The target was a PKD domain-containing protein from Galactobacter valiniphilus, possibly a single domain of it, and the binder was a 120-residue nanobody.

Target sequence: MASLPIPASALRSQLNGFSLRNANTNIYADGSSHTLNTTILGQSVTITVTPVRYDFGYGDGTSKTTSTPGGPLKDDGFETPTTTGHVYKETGKYSITLTTHYAGTFSVNGGPAQTIPGTATVNSTPMPLQIWRTKHYQVQAACTPGSTAPGCVPPGG

Starting binder: QVQLQESGGGLVQPGGSLRLSCAASGSDEPMDLMGWYRQDPGKGRELVALINFNGNAIYAGSVKGRFTISRDNAKNTVYLEMSSLKPEDTAVYYCNARSFDKRDDEHDFWGQGTQVTVSS

Folding the sequences together gives this model.
Amino acid sequence: MASLPIPASALRSQLNGFSLRNANTNIYADGSSHTLNTTILGQSVTITVTPVRYDFGYGDGTSKTTSTPGGPLKDDGFETPTTTGHVYKETGKYSITLTTHYAGTFSVNGGPAQTIPGTATVNSTPMPLQIWRTKHYQVQAACTPGSTAPGCVPPGG
Amino acid sequence: QVQLQESGGGLVQPGGSLRLSCAASGSDEPMDLMGWYRQDPGKGRELVALINFNGNAIYAGSVKGRFTISRDNAKNTVYLEMSSLKPEDTAVYYCNARSFDKRDDEHDFWGQGTQVTVSS
């Protein structure tokens, strides 16, 4: 079980490495079942491993365990909470982690599938994520050249 | 000493198109995040679009489907392709570039702005 060559799930984020503070950040995995065919003592053995648990670490000291890998959204996802997603309260750089737990079955010579006791765990490559804030400026009056009113400060460094 | 220079603004009829450019100088590496903000007279500056180093973009809802942001990391330049322009898109458009330093502190830089006017 623990020695099986199971490929790691790939971590993904909706915008491929960035999101906004206080917005929903959709984080998900590409989890799938894997099949290994081998011969043991002259018998044809088929081993199937299926993901049953995902342990997400969000890099800010929080984590979440799910039974689903999640999936992508069709937009930025900022207004869409997802089962595997997270809301970051501070800007910064985070390292997202994932441990996938697999349950296994085997069959001999095409016979009935039998449960392999226990689970195997596989760690994904940590995924970097940058969390930014938007900047909004409000003004009390129309901006004129040379104005120092809030929201009118000329950009420059 | 990063400096940002915008170009490409002007006067256009409703339904028309413009392409804004913003080149960053004074940095040896491309910026982590680049984008466009706009400001009407008498109103606050609002986000138009952001694009990260990898080319993934977000847009304000008012411009989705009409504007496209892109970047050329070799030229350290960000572009805004604006189409189906409306009078409410009239504003000064400011380029913004941001990076985290080695202490993970955010630094941001602004261009001087370029006027876009949509008028019949």
């Amino acid at each position: 079980m623990a020695s099986l060559p199971i490929p790691a799930s790939a971590l993904r984020s909706q915008l491929n490495g960035f999101s906004l503070r206080n917005a929903n950040t959709n984080i998900y995995a590409d989890g799938s079942s894997h099949t290994l065919n081998t011969t043991i003592l002259g018998q044809s053995v088929t081993i199937t491993v299926t993901p049953v648990r995902y342990d997400f670490g969000y890099g800010d000291g929080t984590s979440k365990t799910t039974s689903t890998p999640g999936g992508p959204l069709k937009d930025d996802g900022f207004e869409t909470p997802t089962t595997t997603g997270h809301v970051y309260k501070e800007t910064g750089k985070y390292s997202i982690t994932l441990t996938t737990h697999y349950a296994g079955t085997f069959s001999v010579n095409g016979g009935p599938a039998q449960t392999i006791p226990g689970t195997a765990t596989v760690n994904s490559t940590p995924m970097p994520l940058q969390i930014w804030r938007t900047k909004h400026y409000q003004v009390q009056a129309a901006c004129t050249p040379g104005s120092t009113a809030p929201g009118c400060v000329p950009p420059g460094g | 000493q990063v400096q940002l220079q915008e170009s490409g603004g002007g006067l256009v009829q409703p339904g028309g198109s413009l392409r804004l450019s913003c080149a960053a100088s004074g940095s040896d590496e491309p910026m982590d995040l680049m984008g466009w903000y706009r400001q009407d007279p008498g109103k606050g500056r609002e986000l138009v679009a952001l694009i990260n180093f990898n080319g993934n973009a977000i847009y304000a809802g008012s411009v989705k489907g009409r504007f496209t942001i892109s970047r050329d990391n070799a030229k350290n330049t960000v572009y805004l392709e604006m189409s189906s322009l409306k009078p409410e898109d009239t504003a000064v458009y400011y380029c913004n570039a941001r990076s985290f330093d080695k202490r993970d502190d955010e630094h941001d830089f602004w261009g001087q702005g370029t006027q876009v006017t949509v008028s019949s």

All structures and binding effects here came from computer prediction, with none measured at the bench. Numbering is sequential along each chain, not by an antibody scheme.

At the start, the binder's CDR2 lay against target Leu15, Asn16, Phe18, Leu20 and Phe78. Leu33 in CDR1 spanned target Phe18 and Trp132. CDR3 also covered Trp132 and formed salt bridges to target Lys93, Arg133 and Lys135, while the framework touched Lys135 and residues beyond it.

## Mutant 1

D32N changed a CDR1 aspartate resting on target Trp132, and S99N a CDR3 serine that only grazed it. This form was predicted to grip the target far less tightly. It had no reliable pose, leaving the cause unclear.

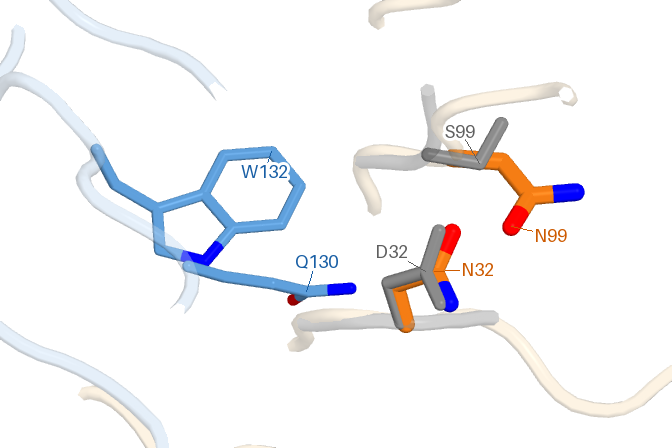
D32N and S99N laid onto the earlier pose near target Gln130 and Trp132, with old side chains gray, new ones orange and target residues blue. Here and below, any dashes link polar atoms that lie close in one sampled model; some don't hold up in repeat predictions, and the text doesn't count them.

## Mutant 2

N56S shortened a CDR2 asparagine that touched target Leu15 and Phe18 and hydrogen-bonded to Asn16, while S99E altered the serine beside Trp132. Predicted affinity improved greatly, and both mutations entered the baseline. Ser56 hydrogen-bonded to the Leu15 backbone, suggesting that a small polar group suited this loop. Glu99 still hardly reached Trp132, though its contribution could not be separated.

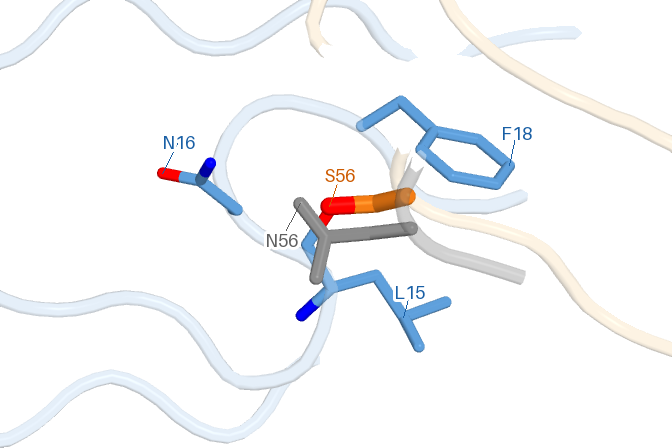
N56S beside target Leu15, Asn16 and Phe18.

## Mutant 3

R98I and E106D changed two CDR3 residues that lay on target Trp132 and bonded to the Arg133 backbone. Arg98 also sat against the like-charged Lys135, and Glu106 paired with Arg133's charge. My read on the prediction was a probable large loss in affinity. No dependable pose emerged; branched isoleucine or shorter aspartate may have lacked the reach.

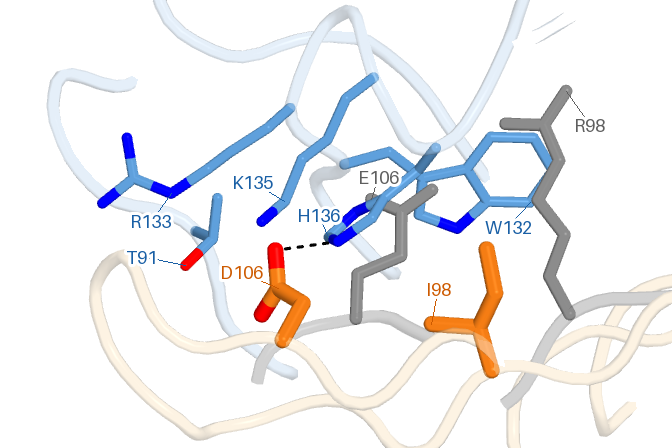
R98I and E106D near target Trp132, Arg133 and Lys135.

## Mutant 4

R98M replaced the same arginine, and F100Y added a hydroxyl to a CDR3 ring lying on target Gly92, Lys93, Gln130 and Trp132. This form was predicted to grip more tightly and became the baseline. In a shifted pose, Met98 packed on Trp132 and Lys135, and Tyr100 hydrogen-bonded to the Gly92 and Ile131 backbones. Both the new bonds and relief of charge repulsion plausibly helped.

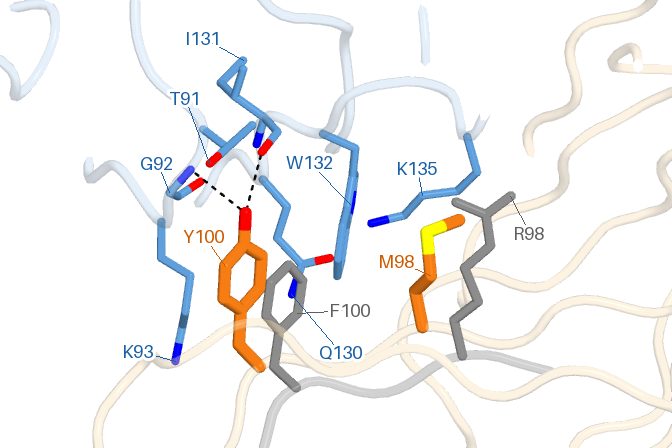
R98M and F100Y among target Gly92, Ile131, Trp132 and Lys135.

## Mutant 5

N52V replaced a CDR2 asparagine that touched target Phe18 and bonded to the Asn16 backbone, and Y100W enlarged the tyrosine bonded to Gly92 and Ile131. Computed affinity declined sharply. The pose moved, and although both new residues packed against the target, neither kept those hydrogen bonds, a likely cost.

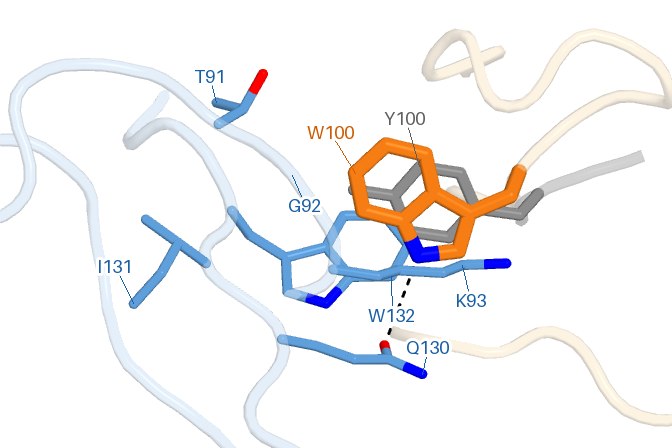
Y100W near target Gly92, Ile131 and Trp132, with the old binder laid onto the new pose.

## Mutant 6

I58Y changed a CDR2 isoleucine touching target Leu15 and Phe78. E106Q neutralized the glutamate on Trp132, which by then paired with Lys135. I read the prediction as a probable gain in affinity, and both mutations joined the baseline. Tyr58 packed on Asp76 and Phe78, while Gln106 lay on Trp132 and Arg133 and hydrogen-bonded with the latter, including its backbone. Broader ring packing and these bonds may have outweighed the lost salt bridge.

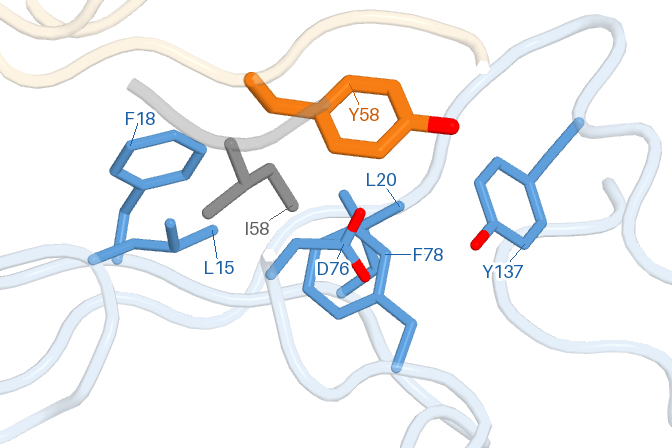
I58Y near target Leu15, Asp76 and Phe78.

## Mutant 7

L33H altered the leucine spanning target Phe18 and Trp132, and Y58F removed the hydroxyl from the ring on Asp76 and Phe78. The modelled grip was much weaker. No trustworthy pose was found, though polar histidine between two aromatic rings was a reasonable suspect.

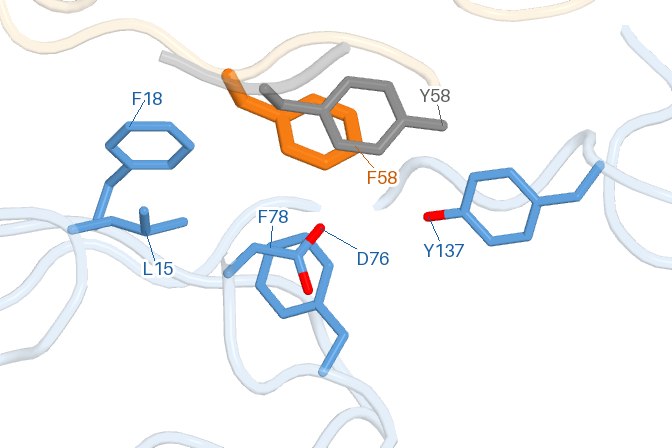
Y58F near target Asp76 and Phe78.

## Mutant 8

N52A and N54S trimmed two CDR2 asparagines, the first touching target Phe18 and the second bonded to the Asn16 backbone. Predicted affinity declined. Ala52 still touched Phe18, but Ser54 scarcely reached Asn16, so serine may have been too short to hold that bond.

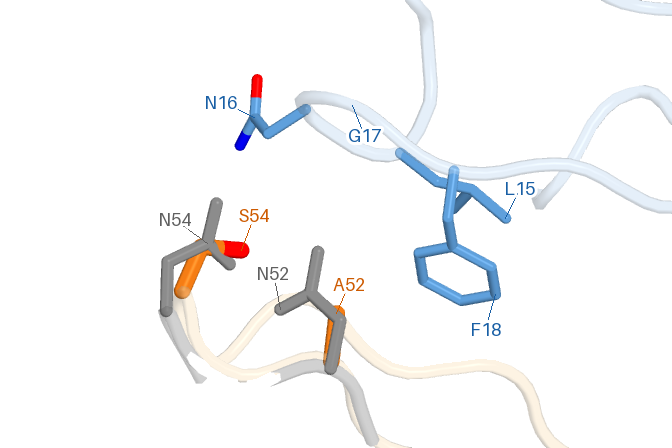
N52A and N54S beside target Asn16 and Phe18.

## Mutant 9

L33F enlarged the leucine on target Phe18 and Trp132, and Y58L replaced the ring on Asp76 and Phe78. The prediction pointed to a large loss in affinity. Phe33 additionally reached Gln130, and Leu58 exchanged Asp76 for Phe18. Binder Asp32 and Tyr100 both came off Trp132, hinting that extra bulk at 33 had displaced them.

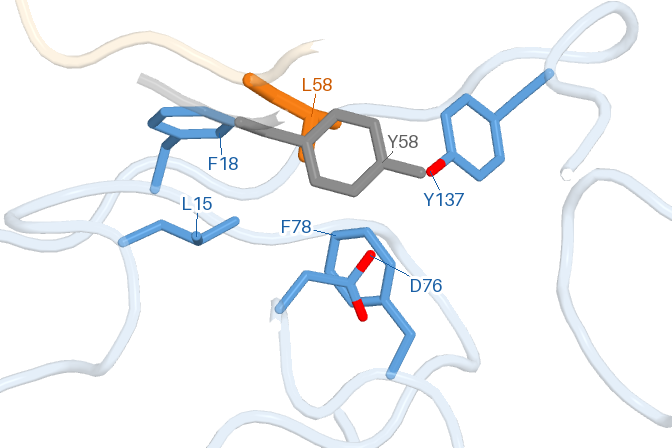
Y58L near target Phe18, Asp76 and Phe78.

## Mutant 10

N52T changed the asparagine on target Phe18, and Y59W a CDR2 tyrosine that brushed Asp76. This form was expected to grip far less tightly. Thr52 stayed on Phe18, Trp59 made no lasting contact, and binder Asn54 lost its bond to Asn16. Asn52 may have helped shape the loop for that bond.

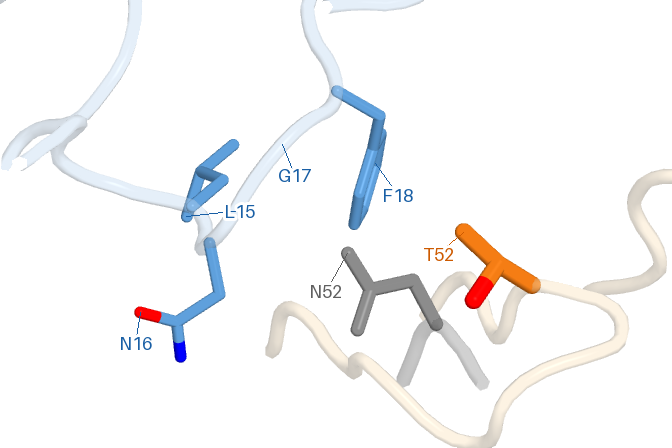
N52T beside target Asn16 and Phe18.

## Mutant 11

D32H replaced the aspartate on target Trp132, and Y58H the tyrosine on Asp76 and Phe78. Modelled affinity fell steeply. Both histidines kept those contacts, and His58 even added a hydrogen bond to Asp76, so the contacts did not explain the result.

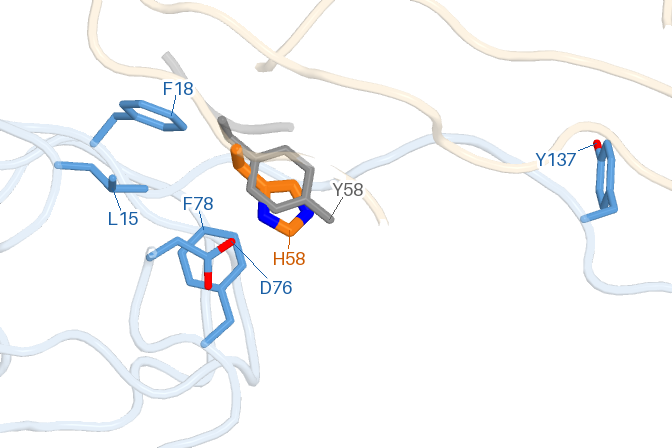
Y58H near target Asp76 and Phe78.

## Mutant 12

Y100F and Q106E restored two starting residues, replacing the tyrosine bonded to the target's Gly92 and Ile131 backbones and the glutamine bonded to Arg133. My read on the prediction was a probable loss in affinity. Both still packed on Trp132, but their hydrogen bonds were gone, suggesting that those bonds mattered at one or both positions.

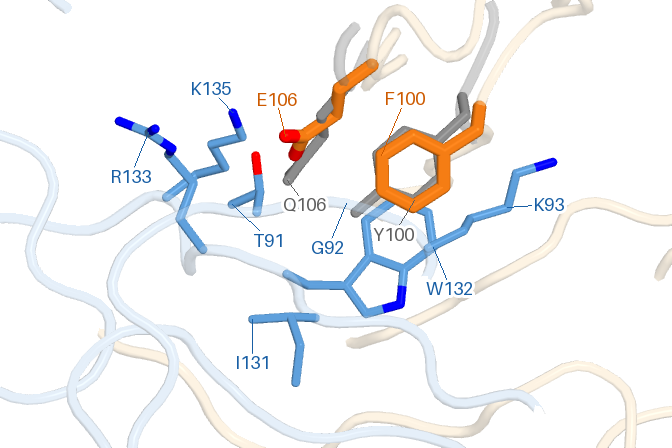
Y100F and Q106E among target Gly92, Ile131, Trp132 and Arg133.

## Mutant 13

S56L replaced the serine bonded to the target's Leu15 backbone, and Y58L the ring on Asp76 and Phe78. The predicted grip loosened greatly. Both leucines touched Phe18 in a shifted pose, and binder residues 54 and 56 lost their backbone bonds to the target. Added hydrophobic contact apparently did not compensate.

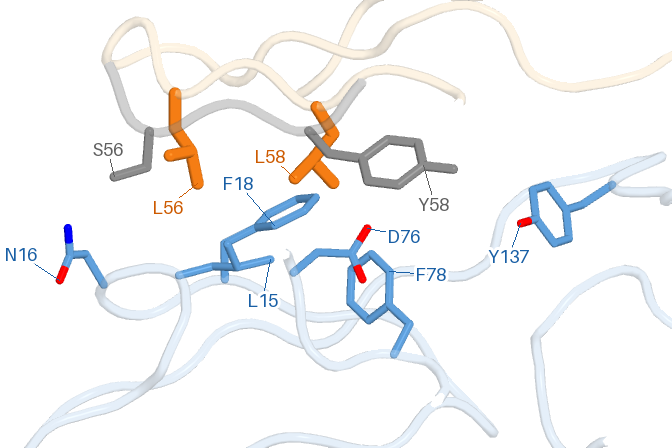
S56L and Y58L near target Leu15, Phe18 and Phe78.

## Mutant 14

In CDR2, L50E put a charge on a residue touching target Phe18, and A57N enlarged one that skimmed Leu15 and Phe18. Computed affinity dropped heavily. The pose was too uncertain to inspect, but burying a carboxylate against Phe18 would probably have been costly.

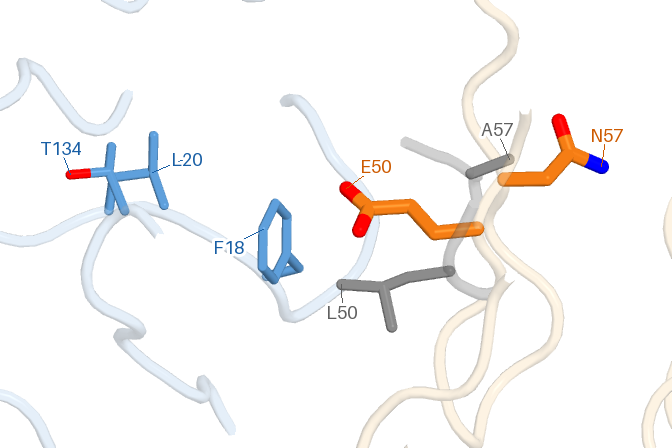
L50E near target Phe18, Leu20 and Thr134.

## Mutant 15

L33I moved the branch point of the side chain on target Phe18 and Trp132, and Y59V shrank the tyrosine at the edge of Asp76. I read the prediction as a likely loss in affinity. Contacts were unchanged and offered no explanation, though isoleucine may have fitted the rings less snugly.

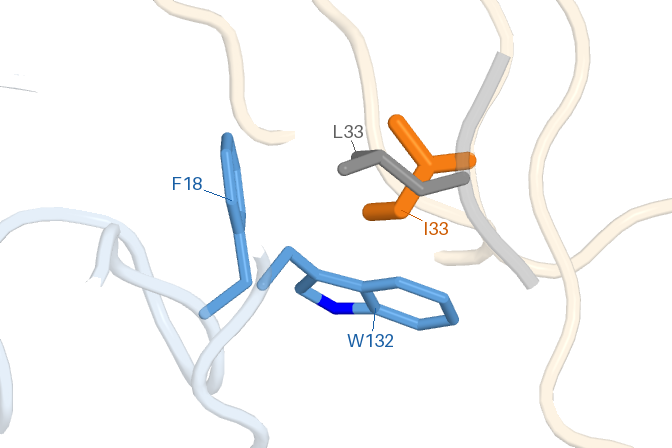
L33I with target Phe18 and Trp132.

## Mutant 16

Y58K replaced the ring on target Asp76 and Phe78, and D104W the CDR3 aspartate paired with Lys93. This form was predicted to hold the target far more weakly. Lys58 kept both contacts and formed a salt bridge to Asp76, while Trp104 merely rested on Lys93. The new charge pair seemingly could not offset losing the ring, the old pair, or both.

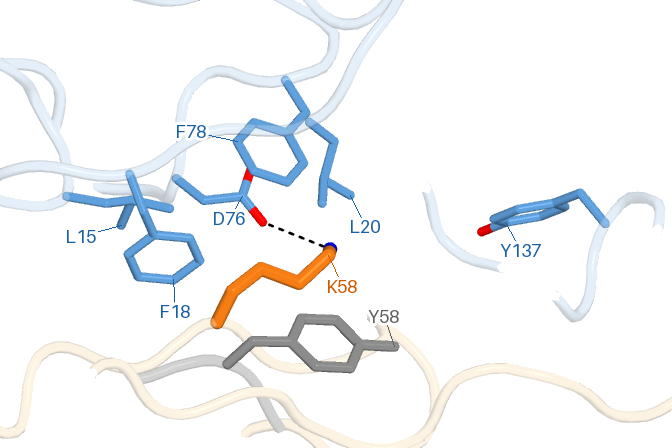
Y58K near target Asp76 and Phe78.

## Mutant 17

L33N changed the leucine on target Phe18 and Trp132, and N54M the asparagine bonded to the Asn16 backbone. Predicted affinity declined substantially. Asn33 touched only Trp132, and Met54 had no consistent contact, so each mutation removed a plausible anchor.

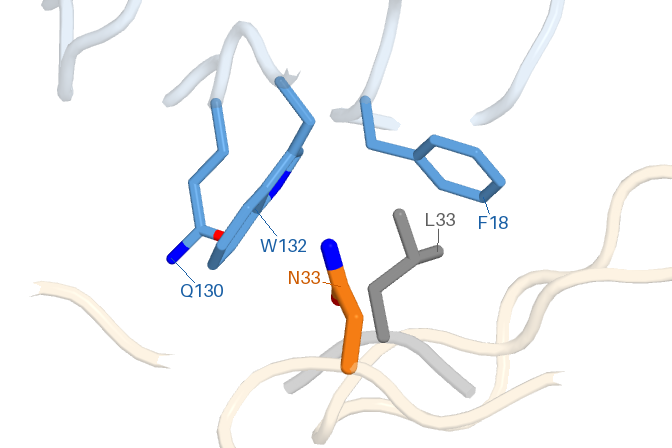
L33N near target Phe18 and Trp132.

## The resulting design

Mutant 6 was the best overall, carrying N56S, I58Y, R98M, S99E, F100Y and E106Q. It had a confidently modelled interface and was predicted to bind far better than the start.

Final binder: QVQLQESGGGLVQPGGSLRLSCAASGSDEPMDLMGWYRQDPGKGRELVALINFNGSAYYAGSVKGRFTISRDNAKNTVYLEMSSLKPEDTAVYYCNAMEYDKRDDQHDFWGQGTQVTVSS

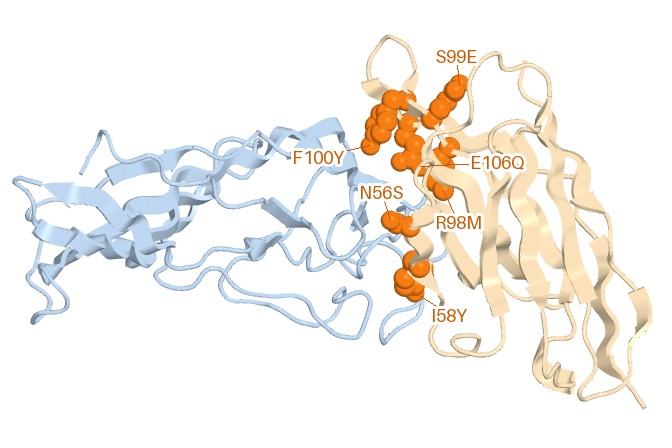
The whole final complex, with the target pale blue, the binder pale orange and side chains that differ from the start as orange spheres.

## What this target wanted

Mutations always came in pairs, so preferences at single positions remained inferences. The predictions favored hydrophobic cover of target Phe18 and Trp132, with binder Leu33 spanning both, Leu50 on Phe18, and flexible, neutral Met98 on Trp132. Tyrosine was favored at 58, against target Asp76 and Phe78.

Around that core, they favored polar groups reaching the target's backbone: binder Asn54 to Asn16, Ser56 to Leu15, Tyr100 to Gly92 and Ile131, and Gln106 to Arg133. They also favored keeping binder Asp104 paired with Lys93, Asp32 on Trp132 and Asn52 on Phe18.

They argued against polar or bulkier residues at 33, a charge at 50, tryptophan at 100, and trading the backbone hydrogen bonds for hydrophobic bulk. Mutants that gained a hydrogen bond or salt bridge to Asp76 in place of Tyr58 were still predicted to bind much worse.